Designing an antibody Fv against a DUF7574 domain protein

The target is a DUF7574 domain-containing protein from Actinomycetes.

Target sequence: MRANIYFSPEKSGLSIVGELDFSDGNYCFNYTVVWQNNTTHRLYMADDAGCSCPSPFEDTAIGDLTEITTPQVLITHLNKRFAAASNPSCDLGDIGALIQKARDIGNFTIDRAA

Starting Fv, numbered sequentially along each chain: VH: EVQLVESGGGLVQPKGSLKLSCAASGFTFSAYVMNWVRQAPGKGLEWVARISNKRNNYVTYYADSVKDRFTISRDDSQSMLYLQMNNLKTEDTAMYYCVRGSSAYWGQGTSVTVSS VL: DIQMTQSPASLSASVGETVTITCRASGNIFGFLAWFQQKQGKSPQLLVYNANKLQDGVPSRFSGSGSGTQYSLKINSLQPEDFGSYYCQHLFSYISTFGGGTKLEIK

In silico complex, binder last:
């Protein structure tokens, strides 16, 4: 019923900033995706992994996303994921580029009104 | 087991051309970013070019020293990486290495000598 | 583009000594730095990634540290097999650069 935030992010007021696959690129996936809210420009992330099962982020609601409140939040998360993966198909250049883009476009200001 | 085997090096005259190949095995080639790195005799390592994976539409990047003269390409169906080198200069003389992604896997290299 | 300045260019040491090699980046690379060892006539081998993570199979006498623009590789209790050349590389963007290298020679 609810639109999938990965395949149709615009229906939830989101845009995908970038995505990384920590799997080895076979039939399985192990994604981290970064979204931007189209109104506030704040950044959010979530991970999802699977094989042969439901589509990526099928069960992920907006409330499940983690806000990237500072660039360091994203840096720490991605470095941890890369170190934990045994043979990740994404590389550190992809990770660095996503971090640079997030730093360039993200709104990291603290907002008193929700 | 990840393996990268370069070939196609040799002796070539200035302003000549040469195409290097890298045969990859032991991994899903189309999923990985690939690089060329070179090392002139007695010198340090120099990154040359990068080509992204299928998912990222094979976007390419080049070092300024080779831009507009070198072309990186790949054939995922054959698990092959290529470097087309045109208008070669003596400073292009080096060992050329095929490198997967974040530089954990290197080939043995193929030697290119540009000399008149 | 971010440039890497590596020092020293050469270093002489004895077996059992501890040495430190440094790299400075011209801009913040947020820990996206790798260290390589290259023995004469061989391909480079990854030692450290993400500034301080040891690659599998690398002896624990190797350690990396640093943040921002300043990074170091430390080799405790040098062994005969540790002599060779060392390079740092930043991996923070699609365009990458190496440090100039450090030749570690037996004293």
């Amino acid at each position: 019923m609810r639109a999938n935030i990965y395949f149709s992010p615009e229906k939830s007021g989101l845009s995908i900033v970038g995505e990384l696959d920590f799997s080895d690129g076979n039939y399985c996936f192990n994604y981290t995706v970064v979204w931007q809210n189209n109104t506030t420009h704040r950044l959010y992330m979530a991970d999802d992994a699977g094989c042969s099962c439901p589509s990526p982020f099928e069960d992920t609601a907006i409330g499940d996303l983690t806000e990237i409140t500072t660039p360091q939040v994203l840096i720490t998360h991605l470095n941890k994921r890369f170190a934990a993966a045994s043979n990740p198909s994404c590389d550190l250049g992809d990770i660095g580029a996503l971090i640079q883009k997030a730093r360039d476009i993200g709104n990291f200001t603290i907002d008193r009104a929700a | 087991e990840v393996q990268l085997v370069e070939s196609g090096g040799g002796l070539v005259q200035p302003k000549g051309s040469l195409k290097l190949s890298c045969a990859a095995s032991g991994f899903t080639f189309s999923a990985y970013v690939m690089n060329w790195v070179r090392q002139a005799p007695g010198k340090g390592l120099e990154w040359v070019a990068r080509i992204s994976n299928k998912r990222n539409n094979y976007v390419t990047y080049y070092a300024d020293s080779v831009k507009d003269r070198f072309t990186i390409s790949r054939d995922d169906s054959q698990s092959m990486l290529y470097l087309q080198m045109n208008n070669l200069k003596t400073e292009d003389t080096a060992m050329y290495y095929c490198v997967r992604g974040s530089s954990a896997y290197w080939g043995q290299g193929t030697s290119v000598t540009v000399s008149s | 583009d971010i440039q890497m300045t590596q020092s020293p260019a050469s270093l002489s040491a004895s077996v059992g000594e501890t040495v430190t090699i440094t790299c400075r980046a011209s801009g913040n690379i947020f820990g996206f730095l790798a260290w390589f060892q290259q023995k004469q006539g061989k391909s480079p081998q990854l030692l450290v990634y993400n500034a301080n993570k040891l690659q599998d199979g690398v002896p624990s006498r190797f350690s990396g540290s640093g943040s921002g623009t300043q990074y170091s590789l430390k080799i405790n209790s040098l062994q005969p097999e540790d002599f060779g050349s060392y390079y740092c590389q930043h991996l923070f963007s699609y365009i990458s650069t190496f440090g100039g290298g450090t030749k570690l020679e037996i004293k």

Every structure and outcome here comes from computation, and none has been measured.

Are S to R at VH position 102 and Y to L at VL position 49 neutral as far as binding goes? No, they are predicted to be very detrimental. In the starting design, our baseline, VH S102 in CDR-H3 hydrogen-bonds to the backbone of target L92, and framework residue VL Y49 rests against target F82. The mutant cannot be placed reliably on the target, and either mutation could be responsible.

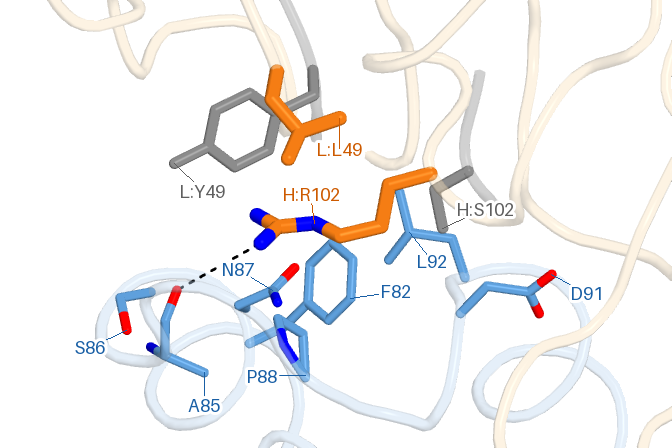
VH S102R and VL Y49L near target F82, D91 and L92, with old side chains gray, new ones orange and target residues blue. Each close-up shows one of several predicted models, with close polar atoms joined by dashes; the text follows the consensus of the predictions, so the two can differ.

If the baseline acquires A to S at VH position 31 and F to L at VL position 92, which way does binding move? Sharply downward, the prediction says, and no dependable complex emerges. VH A31 only grazes the target, whereas VL F92 in CDR-L3 covers target G96, I99 and Q100. A helical glycine leaves room for a flat ring, so losing the phenylalanine is the likelier cause.

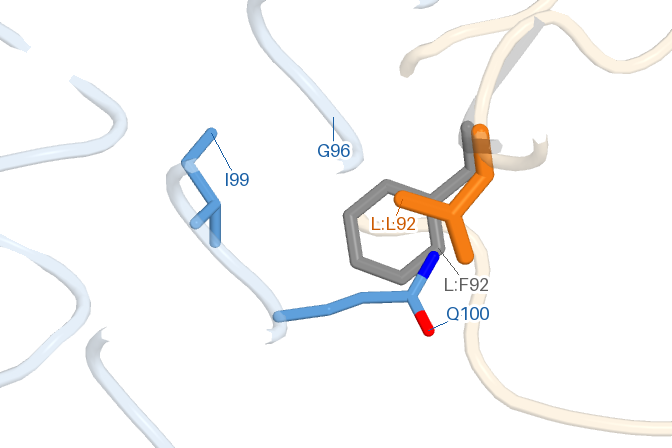
VL F92L, laid onto the baseline pose, by target G96, I99 and Q100.

Are A to E at VH position 31, Y to I at VL position 49 and F to A at VL position 92 expected to enhance or reduce affinity? To reduce it greatly, with the binding arrangement again uncertain. Both aromatic contacts are given up, and the glutamate may be repelled by nearby target D24.

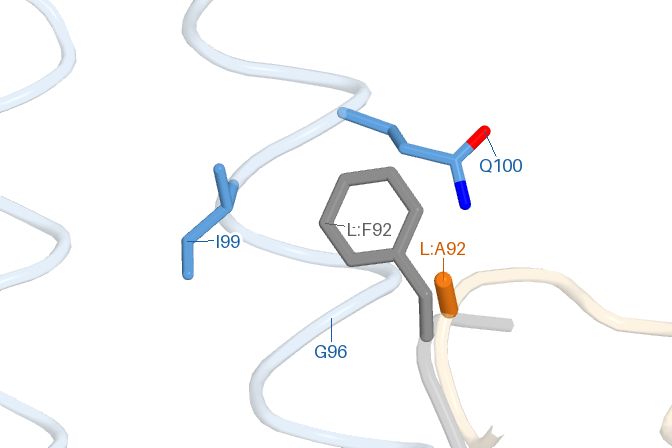
VL F92A, laid onto the baseline pose, by target G96, I99 and Q100.

Would N to D at VH position 53, F to I at VL position 32 and Y to F at VL position 49 raise or lower binding? Lower it substantially, according to the prediction. In the baseline, VH N53 brushes target S89, VL F32 spreads across target N79, L92, I95, G96 and I99, and VL Y49 meets target F82. Without a trustworthy model of the mutant complex, we cannot apportion blame.

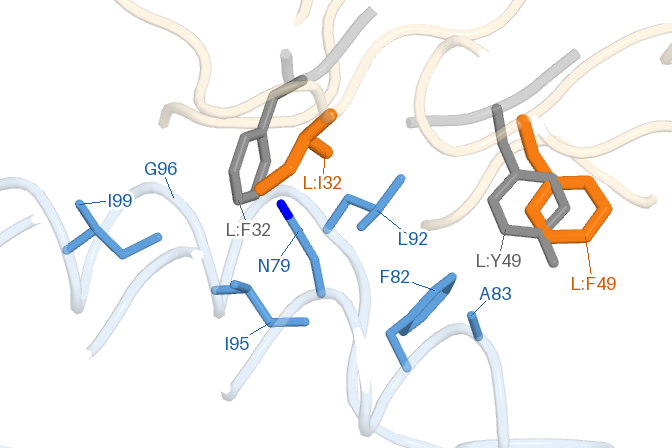
VL F32I and Y49F, laid onto the baseline pose, near target F82, L92 and I99.

In which direction do T to I at VH position 28, V to A at VH position 33 and L to F at VL position 91 shift affinity? Upward; predicted affinity rises. In CDR-H1, VH I28 settles against target G25 and N26, which threonine only skimmed, while VH A33 draws back from target D91. VL F91 keeps the leucine's contact with target L92, and VL Y94 gains a hydrogen bond to target D94. The fit may be closer overall, though no single mutation can take the credit. All three enter the baseline.

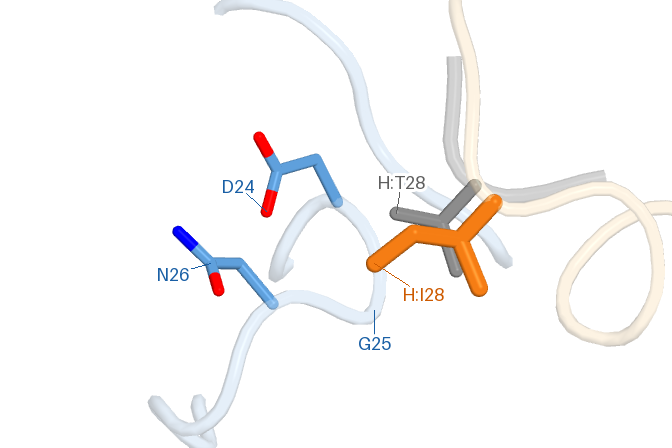
VH T28I beside target D24, G25 and N26.

Are F to E at VL position 30 and F to I at VL position 32 neutral for binding? No, they are predicted to be beneficial. In CDR-L1, VL E30 preserves the contact with target I75 and adds a salt bridge to target R103. VL I32 gives up target N79 and I95 but fits against L92, G96 and I99, while the backbone of VH S102 gains a hydrogen bond to target D91. Charge pairing and a more compact side chain plausibly help. Both mutations are kept, so VL I32, earlier part of a losing combination, now belongs to the baseline.

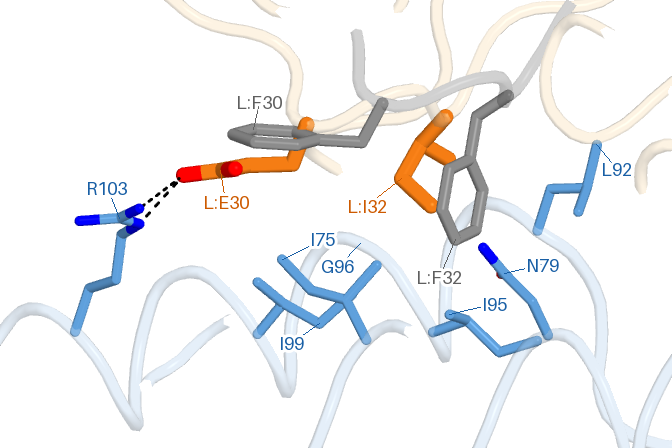
VL F30E and F32I near target I75, L92, I99 and R103.

Suppose the baseline takes S to Q at VH position 102, Y to T at VH position 105 and Y to N at VL position 94: where does binding go? Far down in the prediction, which finds no convincing placement. VH Y105 is marginal to the interface, but VH S102 and VL Y94 hold target D91, L92 and D94 through hydrogen bonds, so replacing those two probably matters more.

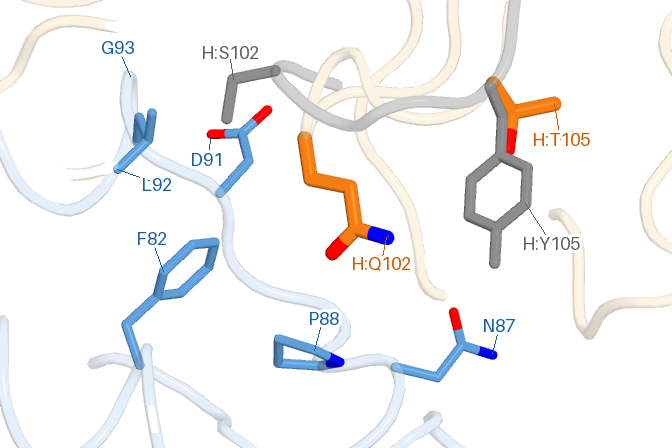
VH S102Q and Y105T near target N87, D91 and L92.

Should we expect A to N at VH position 31, S to R at VH position 102 and I to M at VL position 32 to enhance or reduce affinity? Expect a large reduction. VH N31 does bond to the backbone of target D24. However, VH R102 abandons target D91 and L92 for F82, A85 and P88, VL M32 slips off target L92 and G96, and VH I28 loses its contacts. Arginine seems too long for the serine's niche.

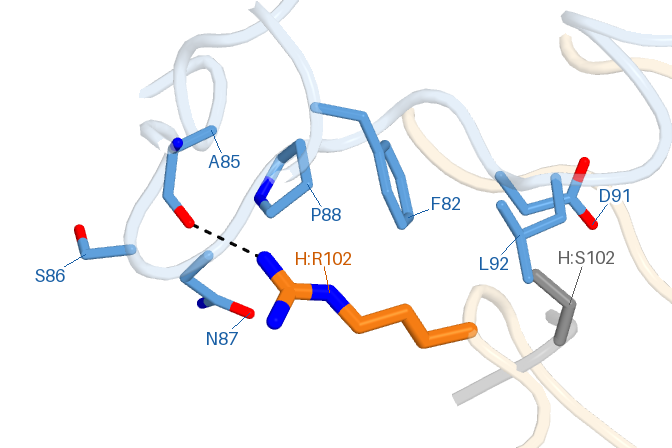
VH S102R among target F82, A85, P88, D91 and L92.

Relative to the baseline, would I to L at position 32, S to L at position 93 and Y to E at position 94, all in VL, raise or lower binding? The forecast is much lower. VL L93 leans more firmly on target Q100, but VL L32 trades target L92, G96 and I99 for I95 alone. VL E94 loses the hydrogen bond to target D94 and brings a like charge near it, which is probably unfavorable.

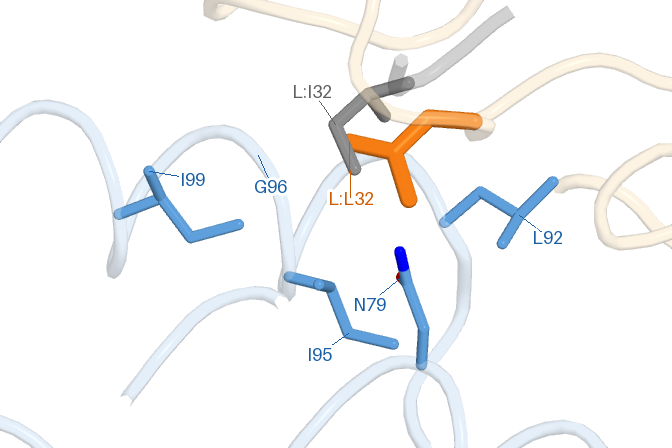
VL I32L near target L92, I95, G96 and I99.

Which way do N to S at VH position 56 and Y to F at VL position 94 shift affinity? Downward; modelled affinity drops steeply. VL F94 still lies against target G93, D94 and A97, but without a hydroxyl it cannot hydrogen-bond to D94. Since VH position 56 loses only a faint touch on that aspartate, the hydroxyl is the stronger suspect.

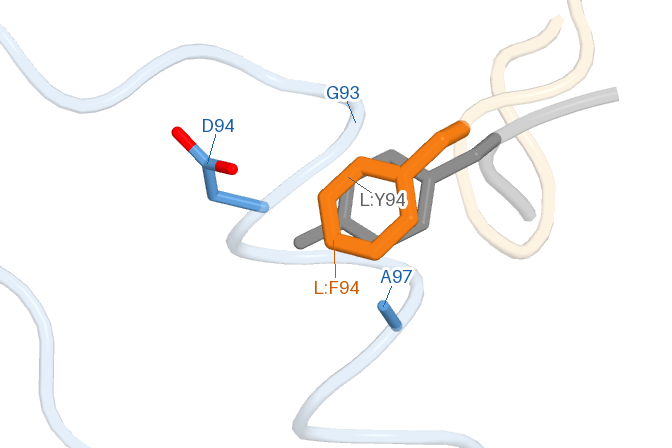
VL Y94F against target G93, D94 and A97.

Is it neutral to change I to L at VH position 28, R to G at VH position 100 and F to N at VL position 92? No, the computed effect is severely detrimental, and the complex is too uncertain to read. Glycine cannot supply the hydrogen bond from VH R100 to target N87, and asparagine is a poor substitute for a ring over target G96 and I99.

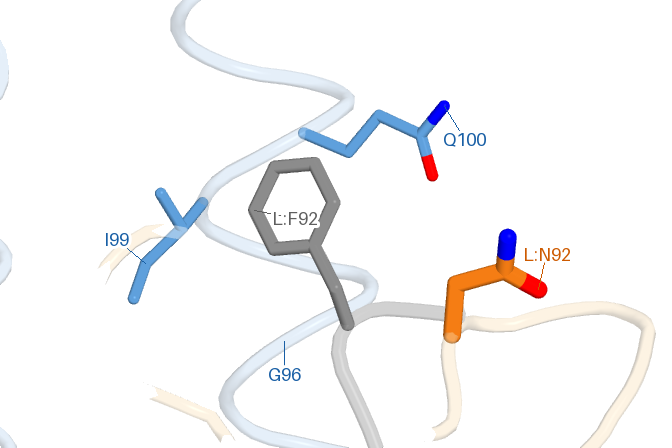
VL F92N, laid onto the baseline pose, by target G96, I99 and Q100.

Imagine E to L at position 30, F to H at position 91 and Y to D at position 94, all in VL: how does binding move? It is predicted to fall a long way, with no settled arrangement on the target. The chemistry suggests why: leucine cannot pair with target R103, histidine is more polar against target L92, and aspartate would face target D94.

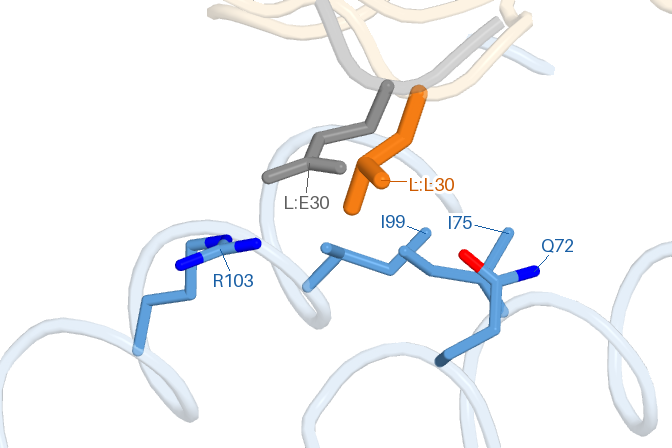
VL E30L, laid onto the baseline pose, near target I75 and R103.

Are E to L at VL position 30 and Y to H at VL position 94 expected to enhance or reduce affinity? To reduce it, clearly though not drastically. VL L30 touches target R103 without a salt bridge, and VL F92 comes away from target G96 and I99. VL H94 retains both a ring and the hydrogen bond to target D94, which may limit the damage.

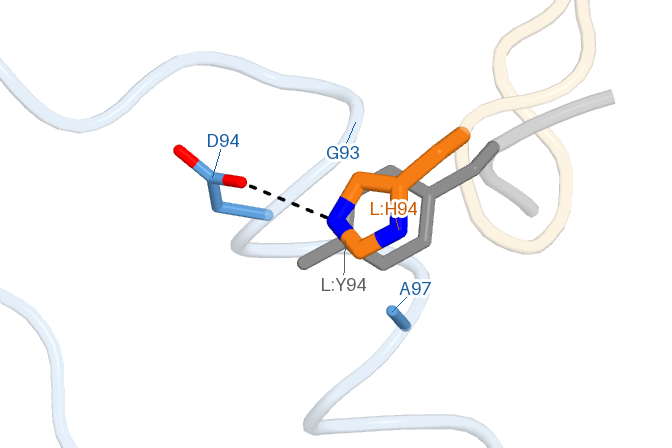
VL Y94H beside target G93, D94 and A97.

Would A to L at VH position 31, Y to H at VH position 32 and E to W at VL position 30 raise or lower binding? Neither; predicted binding stays about level, and the baseline stands. VH H32 lacks the tyrosine's hydrogen bonds to target N87, and the salt bridge to target R103 disappears. In exchange, VH L31 meets target G25, while VL W30 lies against target Q72 and I75 and bonds through its backbone to N79. New contacts apparently offset the lost ones.

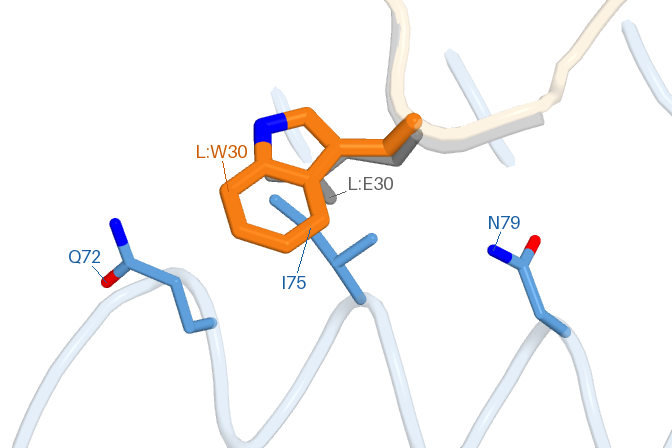
VL E30W near target Q72, I75 and N79, with the old binder laid onto the new pose.

Where do F to L at VL position 92 and I to V at VL position 95 send affinity? Strongly downward, by prediction. VL position 95 makes no lasting target contact either way. VL L92 keeps target I99 but no longer covers G96 or Q100, and farther off VH Y32 loses its bonds to target N87. The missing ring is the probable cause, although an indirect effect of the valine remains possible.

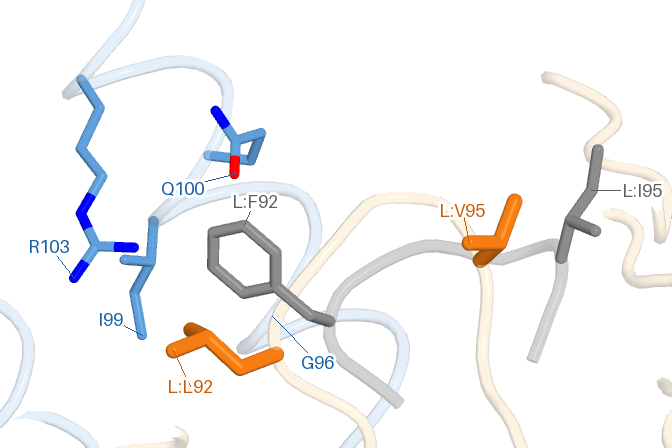
VL F92L and I95V near target G96, I99 and Q100.

Are E to L at position 30, F to H at position 91 and Y to P at position 94, all in VL, neutral together? No, they are predicted to be highly detrimental, and no credible complex forms. Besides the changes facing target R103 and L92, proline offers target D94 no hydrogen bond and may distort CDR-L3.

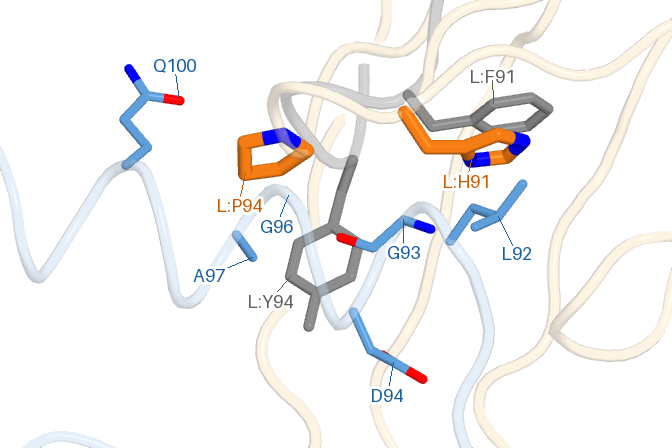
VL F91H and Y94P near target L92, G93, D94 and A97.

If the baseline gains S to L at VH position 102 and Y to N at VL position 94, what happens to binding? It is expected to drop heavily. VH L102 keeps the backbone bond to target D91 but loses its hold on L92. VL N94 scarcely reaches target G93, D94 and A97, suggesting that polarity without reach is not enough.

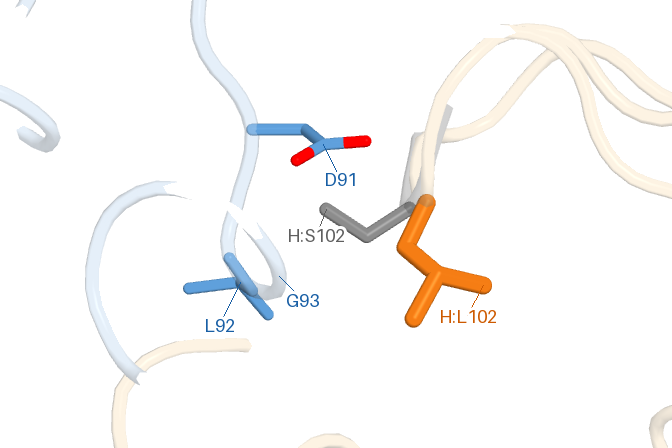
VH S102L beside target D91, L92 and G93.

Are I to T at VH position 28, A to V at VH position 33 and I to F at VL position 32 expected to enhance or reduce affinity? To reduce it considerably. These are the starting residues: VL F32 again reaches target N79 and I95, and VH V33 presses on target D91. Yet VH T28 lets go of target N26, VH S102 loses target D91, and VH Y32 loses a bond to target N87. The bulkier residues may hold the hydrogen-bonding loops away from the target.

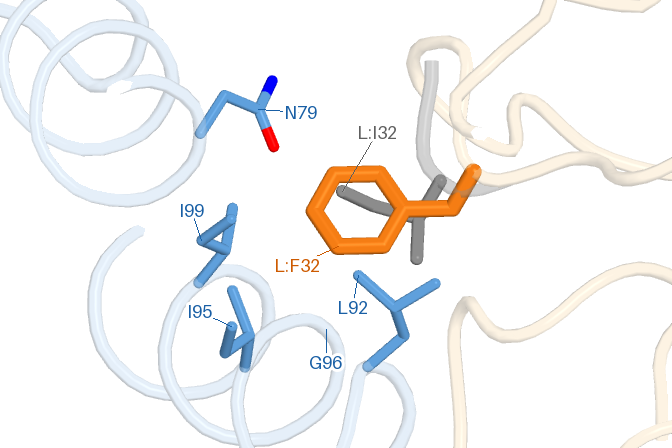
VL I32F against target N79, L92, I95, G96 and I99.

The best design overall is therefore the baseline carrying VH T28I and V33A with VL F30E, F32I and L91F. Its modelled interface is confident, and it is predicted to bind far better than the starting design.

Final sequence: VH: EVQLVESGGGLVQPKGSLKLSCAASGFIFSAYAMNWVRQAPGKGLEWVARISNKRNNYVTYYADSVKDRFTISRDDSQSMLYLQMNNLKTEDTAMYYCVRGSSAYWGQGTSVTVSS VL: DIQMTQSPASLSASVGETVTITCRASGNIEGILAWFQQKQGKSPQLLVYNANKLQDGVPSRFSGSGSGTQYSLKINSLQPEDFGSYYCQHFFSYISTFGGGTKLEIK

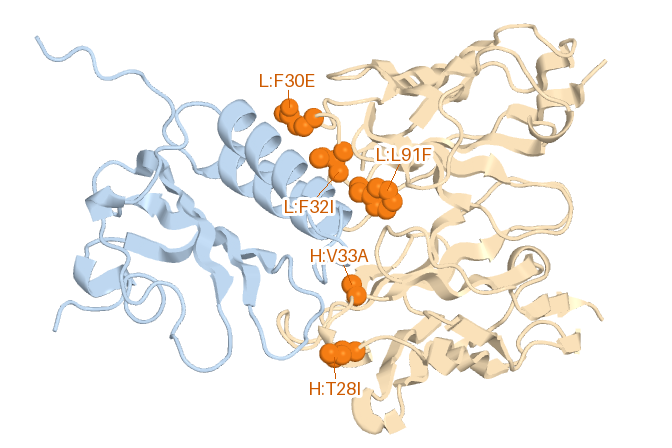
The final complex, target pale blue and binder pale orange, with side chains that differ from the start as orange spheres.

So what does this target want? Along the target helix from L92 to R103, the predictions favor compact, branched isoleucine at VL position 32, phenylalanine at VL positions 91 and 92, and tyrosine at VL position 94 to bond with target D94. Glutamate at VL position 30 pairs with target R103, although tryptophan there is tolerated in one combination.

In VH, they favor isoleucine at position 28, alanine at position 33 and a small serine at position 102 beside target D91 and L92. The best design also keeps VH Y32 and R100 bonded to target N87, VL Y49 against target F82 and VL N50 bonded to target N79. VH R50 pairs with target D91 and D94, and VH R55 with target E19, though neither arginine is ever varied.

The predictions argue against enlarging VH S102, removing the ring of VL F92, or replacing VL Y94, especially with a residue that cannot donate a hydrogen bond to target D94. Because every design changes several residues at once, these preferences remain inferences from combinations.